# Changing a minibinder against a Ligilactobacillus agilis protein

The target is an FeS cluster biogenesis domain-containing protein from Ligilactobacillus agilis.

Target sequence: MYLTVTTEAKEKLAPFADFDLLLDYDDGVGPLSKTGSCTLDGGFRIIAVKPGTYAKDYSETLDSDLGPVRYKDYTDMFMDNNMKLQINPVNKLLKLSGNSSGELTASVAIVDATNN

Starting binder: MLPLILMMAKNFKEGEDEKAIDLFRKYYKHIKDYGMSREFWRMLEEVFRREGLEKYIEKFKKLQ

Folding the sequences together gives this model.
Amino acid sequence: MYLTVTTEAKEKLAPFADFDLLLDYDDGVGPLSKTGSCTLDGGFRIIAVKPGTYAKDYSETLDSDLGPVRYKDYTDMFMDNNMKLQINPVNKLLKLSGNSSGELTASVAIVDATNN
Amino acid sequence: MLPLILMMAKNFKEGEDEKAIDLFRKYYKHIKDYGMSREFWRMLEEVFRREGLEKYIEKFKKLQ
Repeated sequence: MYLTVTTEAKEKLAPFADFDLLLDYDDGVGPLSKTGSCTLDGGFRIIAVKPGTYAKDYSETLDSDLGPVRYKDYTDMFMDNNMKLQINPVNKLLKLSGNSSGELTASVAIVDATNN
Repeated sequence: MLPLILMMAKNFKEGEDEKAIDLFRKYYKHIKDYGMSREFWRMLEEVFRREGLEKYIEKFKKLQ
């Protein structure tokens, strides 16, 4: 699997260059999810963490234009072999798409968890 | 949780039984780690009964 990241999307993530990035499918399960809240809306977030943080939960690695990006092993079912992070030119929100699947997440939140 | 449970059901409906079982094994480890077993089984049983997949509920319970 590979994640392409456009120049504009890289600029949004530049403050986190010295941190680990997680591609997080937020299904309500994990150290960064709301406990007990049920998750009718699965979707991807980008989470920045201190290097090595939550390695047990985010055990898998995805190659990208930003280097390695970690993810939860069971969430690969929602990914594409070729994914792209880019800015939607109309609403200026970060979006995630796949070459075969089309839009995976229309509005990808960037979450700063570097103090966790 | 619902998207993952729906994917398990979809895999059984498509004859991809091993994919569904592998997904369950990966996911349930996280479910246990975060104390969500009761809600997981409630939601899984509701979905699988509606989808005509009741026989797979007991299969999963034997795998936990």

All structures and outcomes here are computed predictions, not measurements.

## 1. M43Y

What happens to affinity when M43Y is introduced into the binder?

Prediction: Affinity rises. In helix 3, methionine rests against target C38, whereas tyrosine finds no lasting partner, so the contacts do not explain the gain. This variant becomes the parent sequence, the best design so far and the basis for further changes.

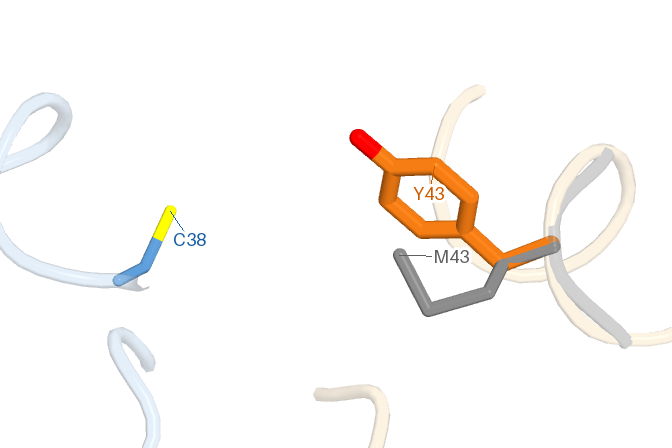
M43Y near target C38, with the old side chain gray, the new one orange and target residues blue. In every panel, a dashed line is a polar contact in that particular model; the discussion ignores those that don't recur across predictions.

## 2. Y34H

How does Y34H affect recognition of the target?

Prediction: Recognition improves, and the change is kept. Like tyrosine, histidine in helix 2 lies against target G30 and P31 and hydrogen-bonds to target D57. Packing against D57 disappears, as does binder P3's contact with target F78. The smaller ring may fit more comfortably while preserving the bond.

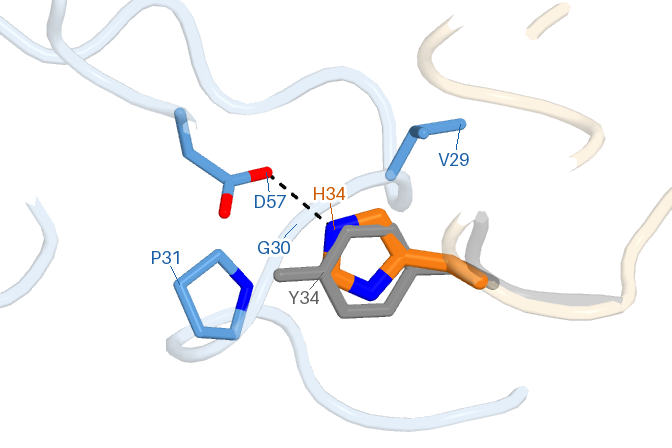
Y34H with target G30, P31 and D57.

## 3. Y27D

Is Y27D an improvement on the parent sequence?

Prediction: No, it is a large step backward, with no reliable binding arrangement. The helix 2 tyrosine hydrogen-bonds to target D27 and nestles against target V29 and Y74. Aspartate has no ring for that packing and probably repels the target's aspartate.

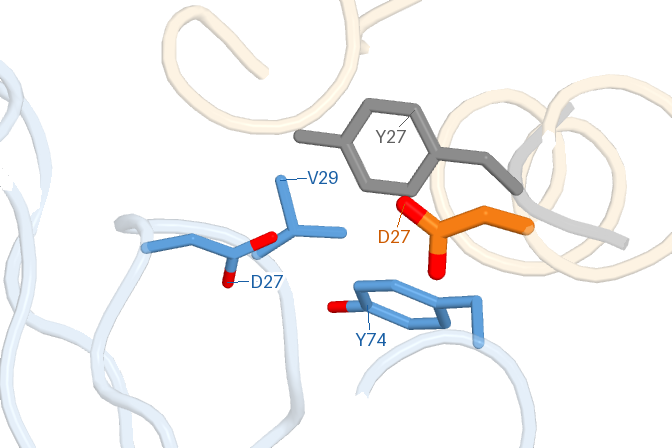
Y27D laid onto the parent's pose, with target D27, V29 and Y74.

## 4. K26I

Would you expect K26I to loosen the binder's hold?

Prediction: Yes, greatly, and the binder can no longer be placed with confidence. Lysine reaches from helix 2 along target D73 and Y74. Short, branched and uncharged, isoleucine is probably a poor match for this acidic neighbourhood.

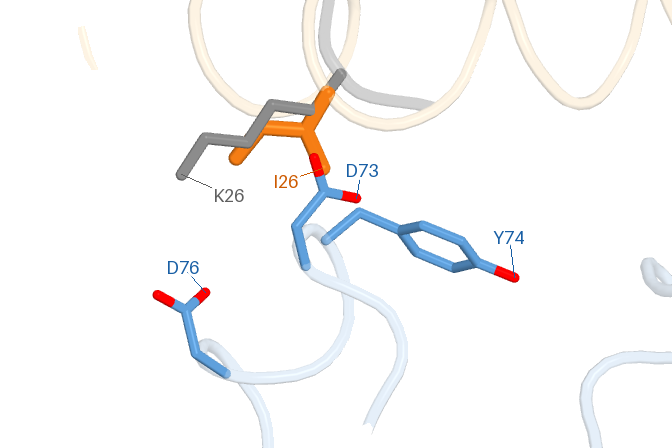
K26I laid onto the parent's pose, with target D73, Y74 and D76.

## 5. N11H

After N11H, does binding go down?

Prediction: No, it stays about level. Asparagine and histidine both merely graze target M77 from helix 1, suggesting a peripheral position. The parent sequence retains N11.

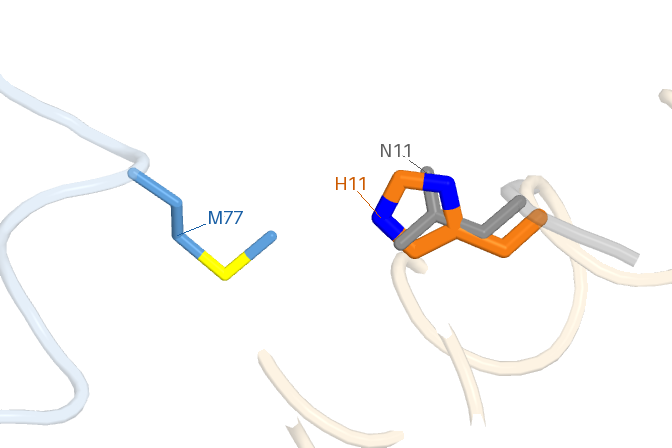
N11H near target M77.

## 6. Y27Q

Does Y27Q make the binder–target association less stable?

Prediction: Yes, much less stable. Glutamine still touches target Y74 but loses tyrosine's packing on target V29 and its hydrogen bond to target D27. A neutral polar side chain apparently cannot stand in for the ring and its hydroxyl.

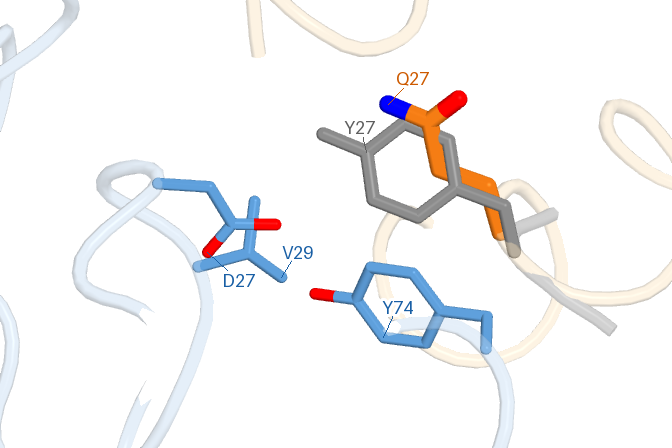
Y27Q with target D27, V29 and Y74.

## 7. H34R

What happens to affinity with H34R?

Prediction: Affinity falls sharply, and no dependable pose emerges. Arginine could in principle pair with target D57, histidine's hydrogen-bond partner. Its long, flexible chain, however, may fit poorly where the ring sits against target G30 and P31.

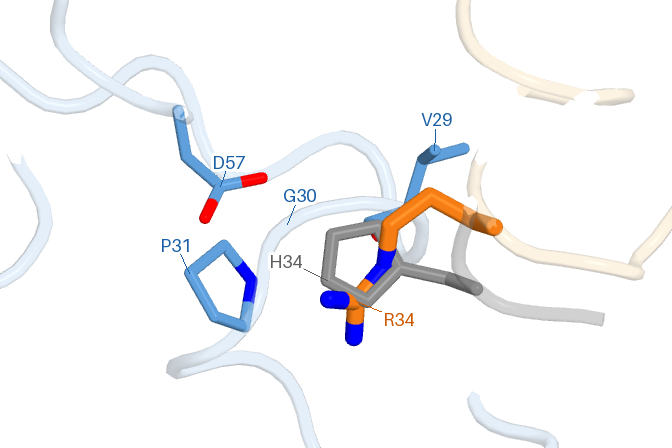
H34R with target G30, P31 and D57.

## 8. Y27W

What does Y27W do to recognition?

Prediction: Recognition suffers badly. Tryptophan keeps target V29 and Y74, adds packing on target G30, D57 and K72, and hydrogen-bonds to target D73 instead of D27. The binder shifts, with its L4 leaving target D27 and F78 and its K26 leaving target Y74. The bulkier ring seems to gain contacts at its neighbours' expense.

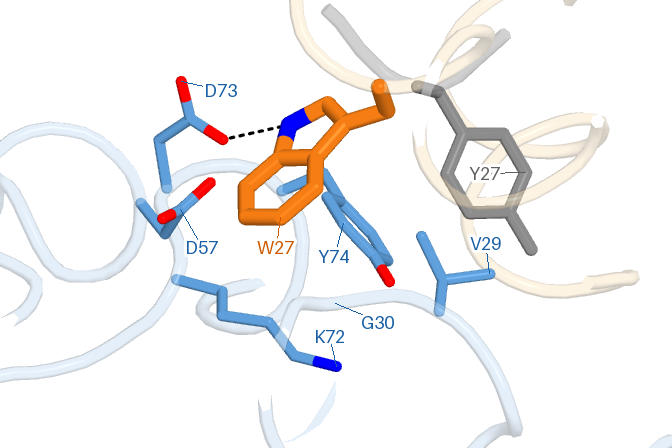
Y27W with the old binder laid onto the new pose, showing target V29, D73 and Y74.

## 9. M1D

Does M1D improve on the parent sequence?

Prediction: No, it is far worse. The N-terminal methionine forms a backbone-to-backbone hydrogen bond with target D27. Aspartate makes no persistent contact, and the binder sits differently. Its negative charge may be unwelcome beside this acidic loop.

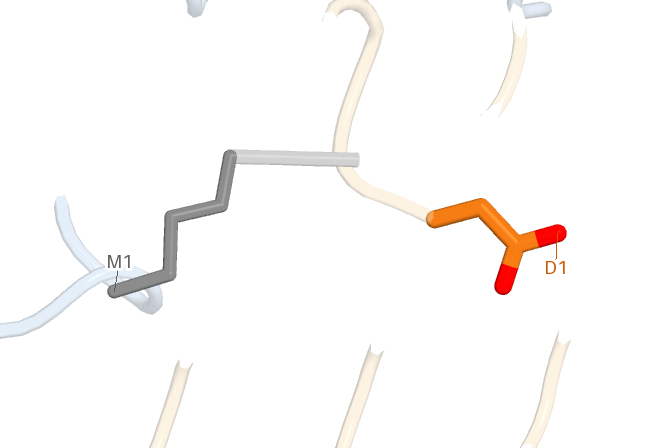
M1D with the old binder laid onto the new pose and no target residue close enough to draw.

## 10. H34S

Would H34S loosen the hold on the target?

Prediction: Yes, it loosens. Serine hydrogen-bonds to the backbone of target G30 but gives up histidine's packing on G30 and P31 and its bond to target D57. It is probably too small to do both jobs. Binder D33 also comes close to the like-charged D57.

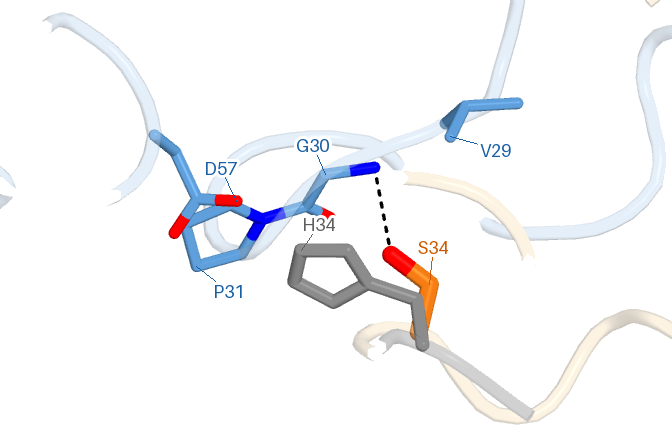
H34S with target G30, P31 and D57.

## 11. H30Q

Does binding drop after H30Q?

Prediction: Yes, steeply. Histidine in helix 2 packs against target D57 and Y74 and hydrogen-bonds to target D73. Glutamine instead touches target G30 and bonds to D57. The binder shifts, and its L4 loses target D27 and F78, suggesting that the histidine ring helps set the alignment.

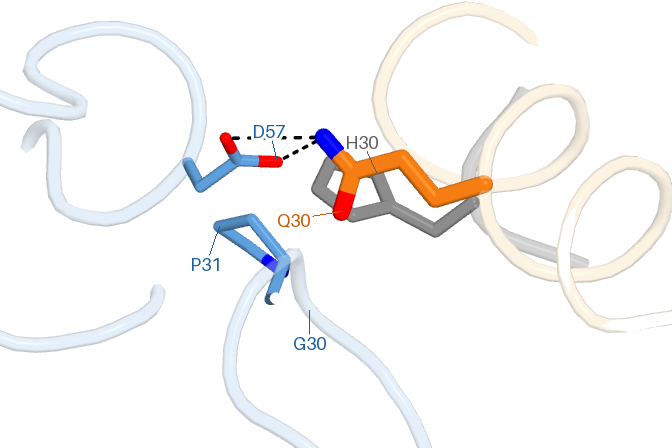
H30Q with the old binder laid onto the new pose, showing target G30, P31 and D57.

## 12. L4F

Is the association less stable with L4F?

Prediction: Yes, far less stable. Leucine in helix 1 lies among target Y25, D27, Y74 and F78. Phenylalanine keeps these and adds target T75 and M77, while binder P3 trades target Y25 for F78. The extra contacts may reflect crowding more than a good fit.

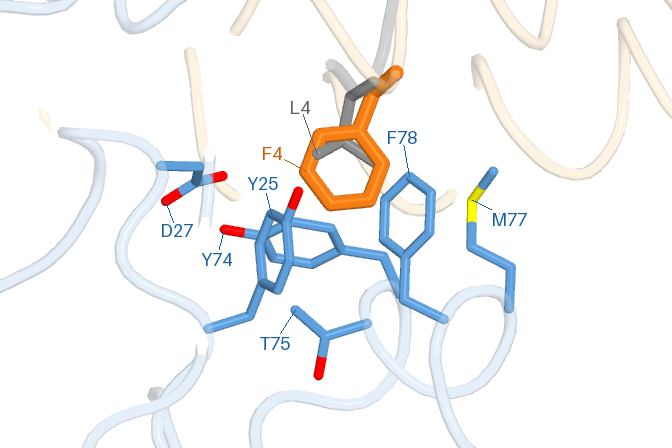
L4F with target Y25, D27, Y74, T75, M77 and F78.

## 13. L4T

What happens to affinity with L4T?

Prediction: Affinity rises, and this variant becomes the parent sequence. Threonine gives up target Y25 but still packs on target Y74 and F78, and it hydrogen-bonds to target D27, which leucine only touches. Binder K26 gains a salt bridge to target D76, and binder L23 and Y27 gain packing on target Y74 and D27, respectively. A small, partly polar side chain seems to suit this mixed aromatic and acidic site.

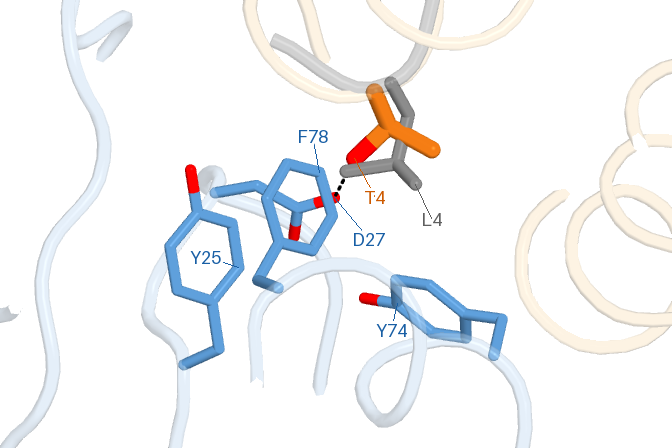
L4T with target Y25, D27, Y74 and F78.

## 14. M1F

How does recognition respond to M1F?

Prediction: Recognition suffers. Phenylalanine keeps methionine's backbone bond to target D27, adds another to target G36, and lies against target V29, G36 and S37. These added contacts leave the decline unexplained.

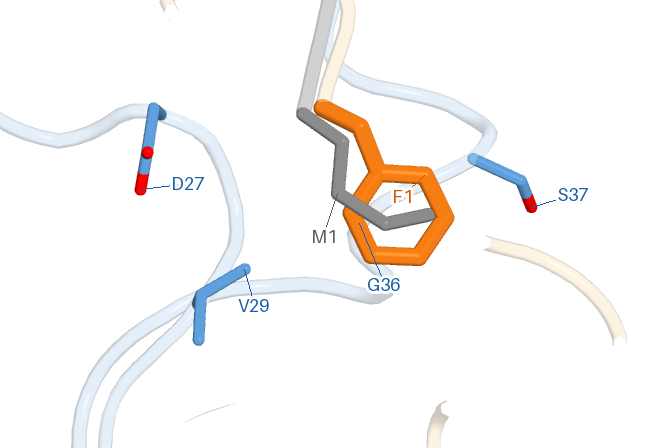
M1F with target D27, V29, G36 and S37.

## 15. Y27L

Is Y27L a step up from the parent sequence?

Prediction: No, it is a step backward. Leucine keeps only target Y74, losing target V29 and both the packing and the hydrogen bond with target D27. Binder T4's bond to D27 and binder K26's salt bridge also disappear. Hydrophobicity alone appears insufficient here.

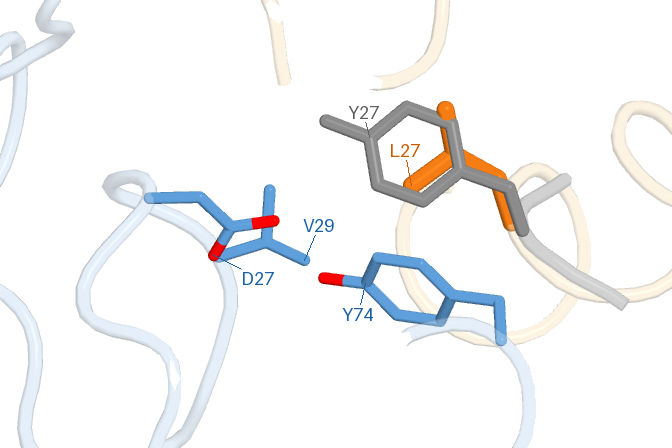
Y27L with target D27, V29 and Y74.

## 16. M36N

Would you expect M36N to weaken the binder's grip?

Prediction: Yes, it weakens. Both side chains touch target V29 from helix 3, but polar asparagine is probably a poorer partner for valine. Elsewhere, binder T4 loses its bond to target D27 and its packing on target Y74, and binder D33 approaches the like-charged target D57.

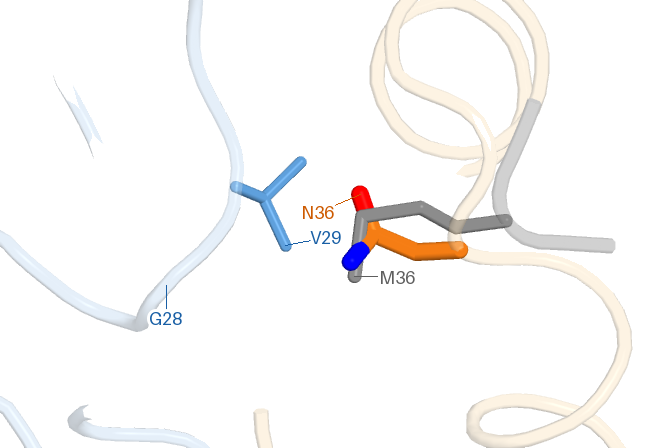
M36N with target G28 and V29.

## 17. M36L

After M36L, does binding go down?

Prediction: No, it stays about level. Leucine covers target V29 as methionine does, consistent with a preference for a nonpolar side chain. The parent sequence retains M36.

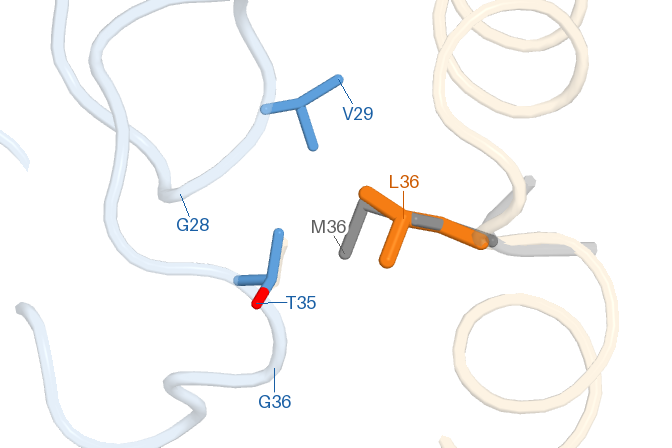
M36L with target G28, V29, T35 and G36.

## What this target wants from a binder

The best design carries L4T, Y34H and M43Y. It is predicted to bind far better than the starting binder, with a confidently modelled interface.

Final binder: MLPTILMMAKNFKEGEDEKAIDLFRKYYKHIKDHGMSREFWRYLEEVFRREGLEKYIEKFKKLQ

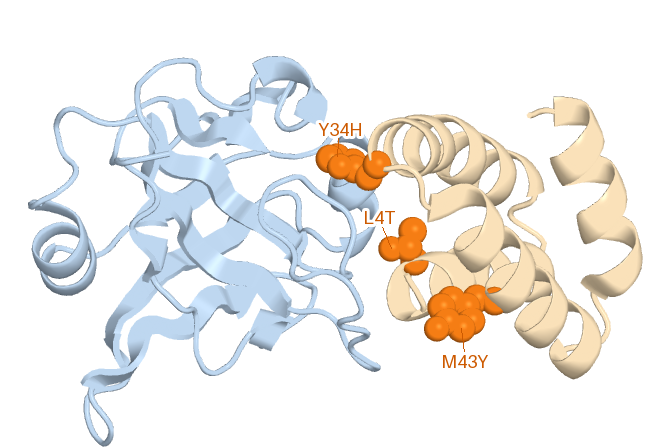
The final complex, with the target pale blue, the binder pale orange and the changed side chains as orange spheres.

The predictions favor an interface carried by binder helix 2, spanning the target's D27–P31 loop and the helical surface around Y74. Binder position 27 needs tyrosine, which combines packing with a hydrogen bond to target D27. Binder positions 30 and 34 favor histidine, a compact ring that bonds to the target's aspartates, and position 26 favors lysine, which can pair with target D76.

Around this core, the predictions favor small, hydroxyl-bearing threonine at binder position 4, methionine at 1, and methionine or leucine at 36 against target V29. Tyrosine is preferred at 43 for unclear reasons, while 11 accepts asparagine or histidine. Binder M7 and L23 cover target M77, but neither is varied here.

The predictions argue against acidic side chains near target D27, oversized rings at binder positions 4 and 27, and ringless replacements at 27, 30 and 34. They also give little reason to chase extra contacts, since larger aromatics at binder positions 1, 4 and 27 all touch more of the target yet fare worse.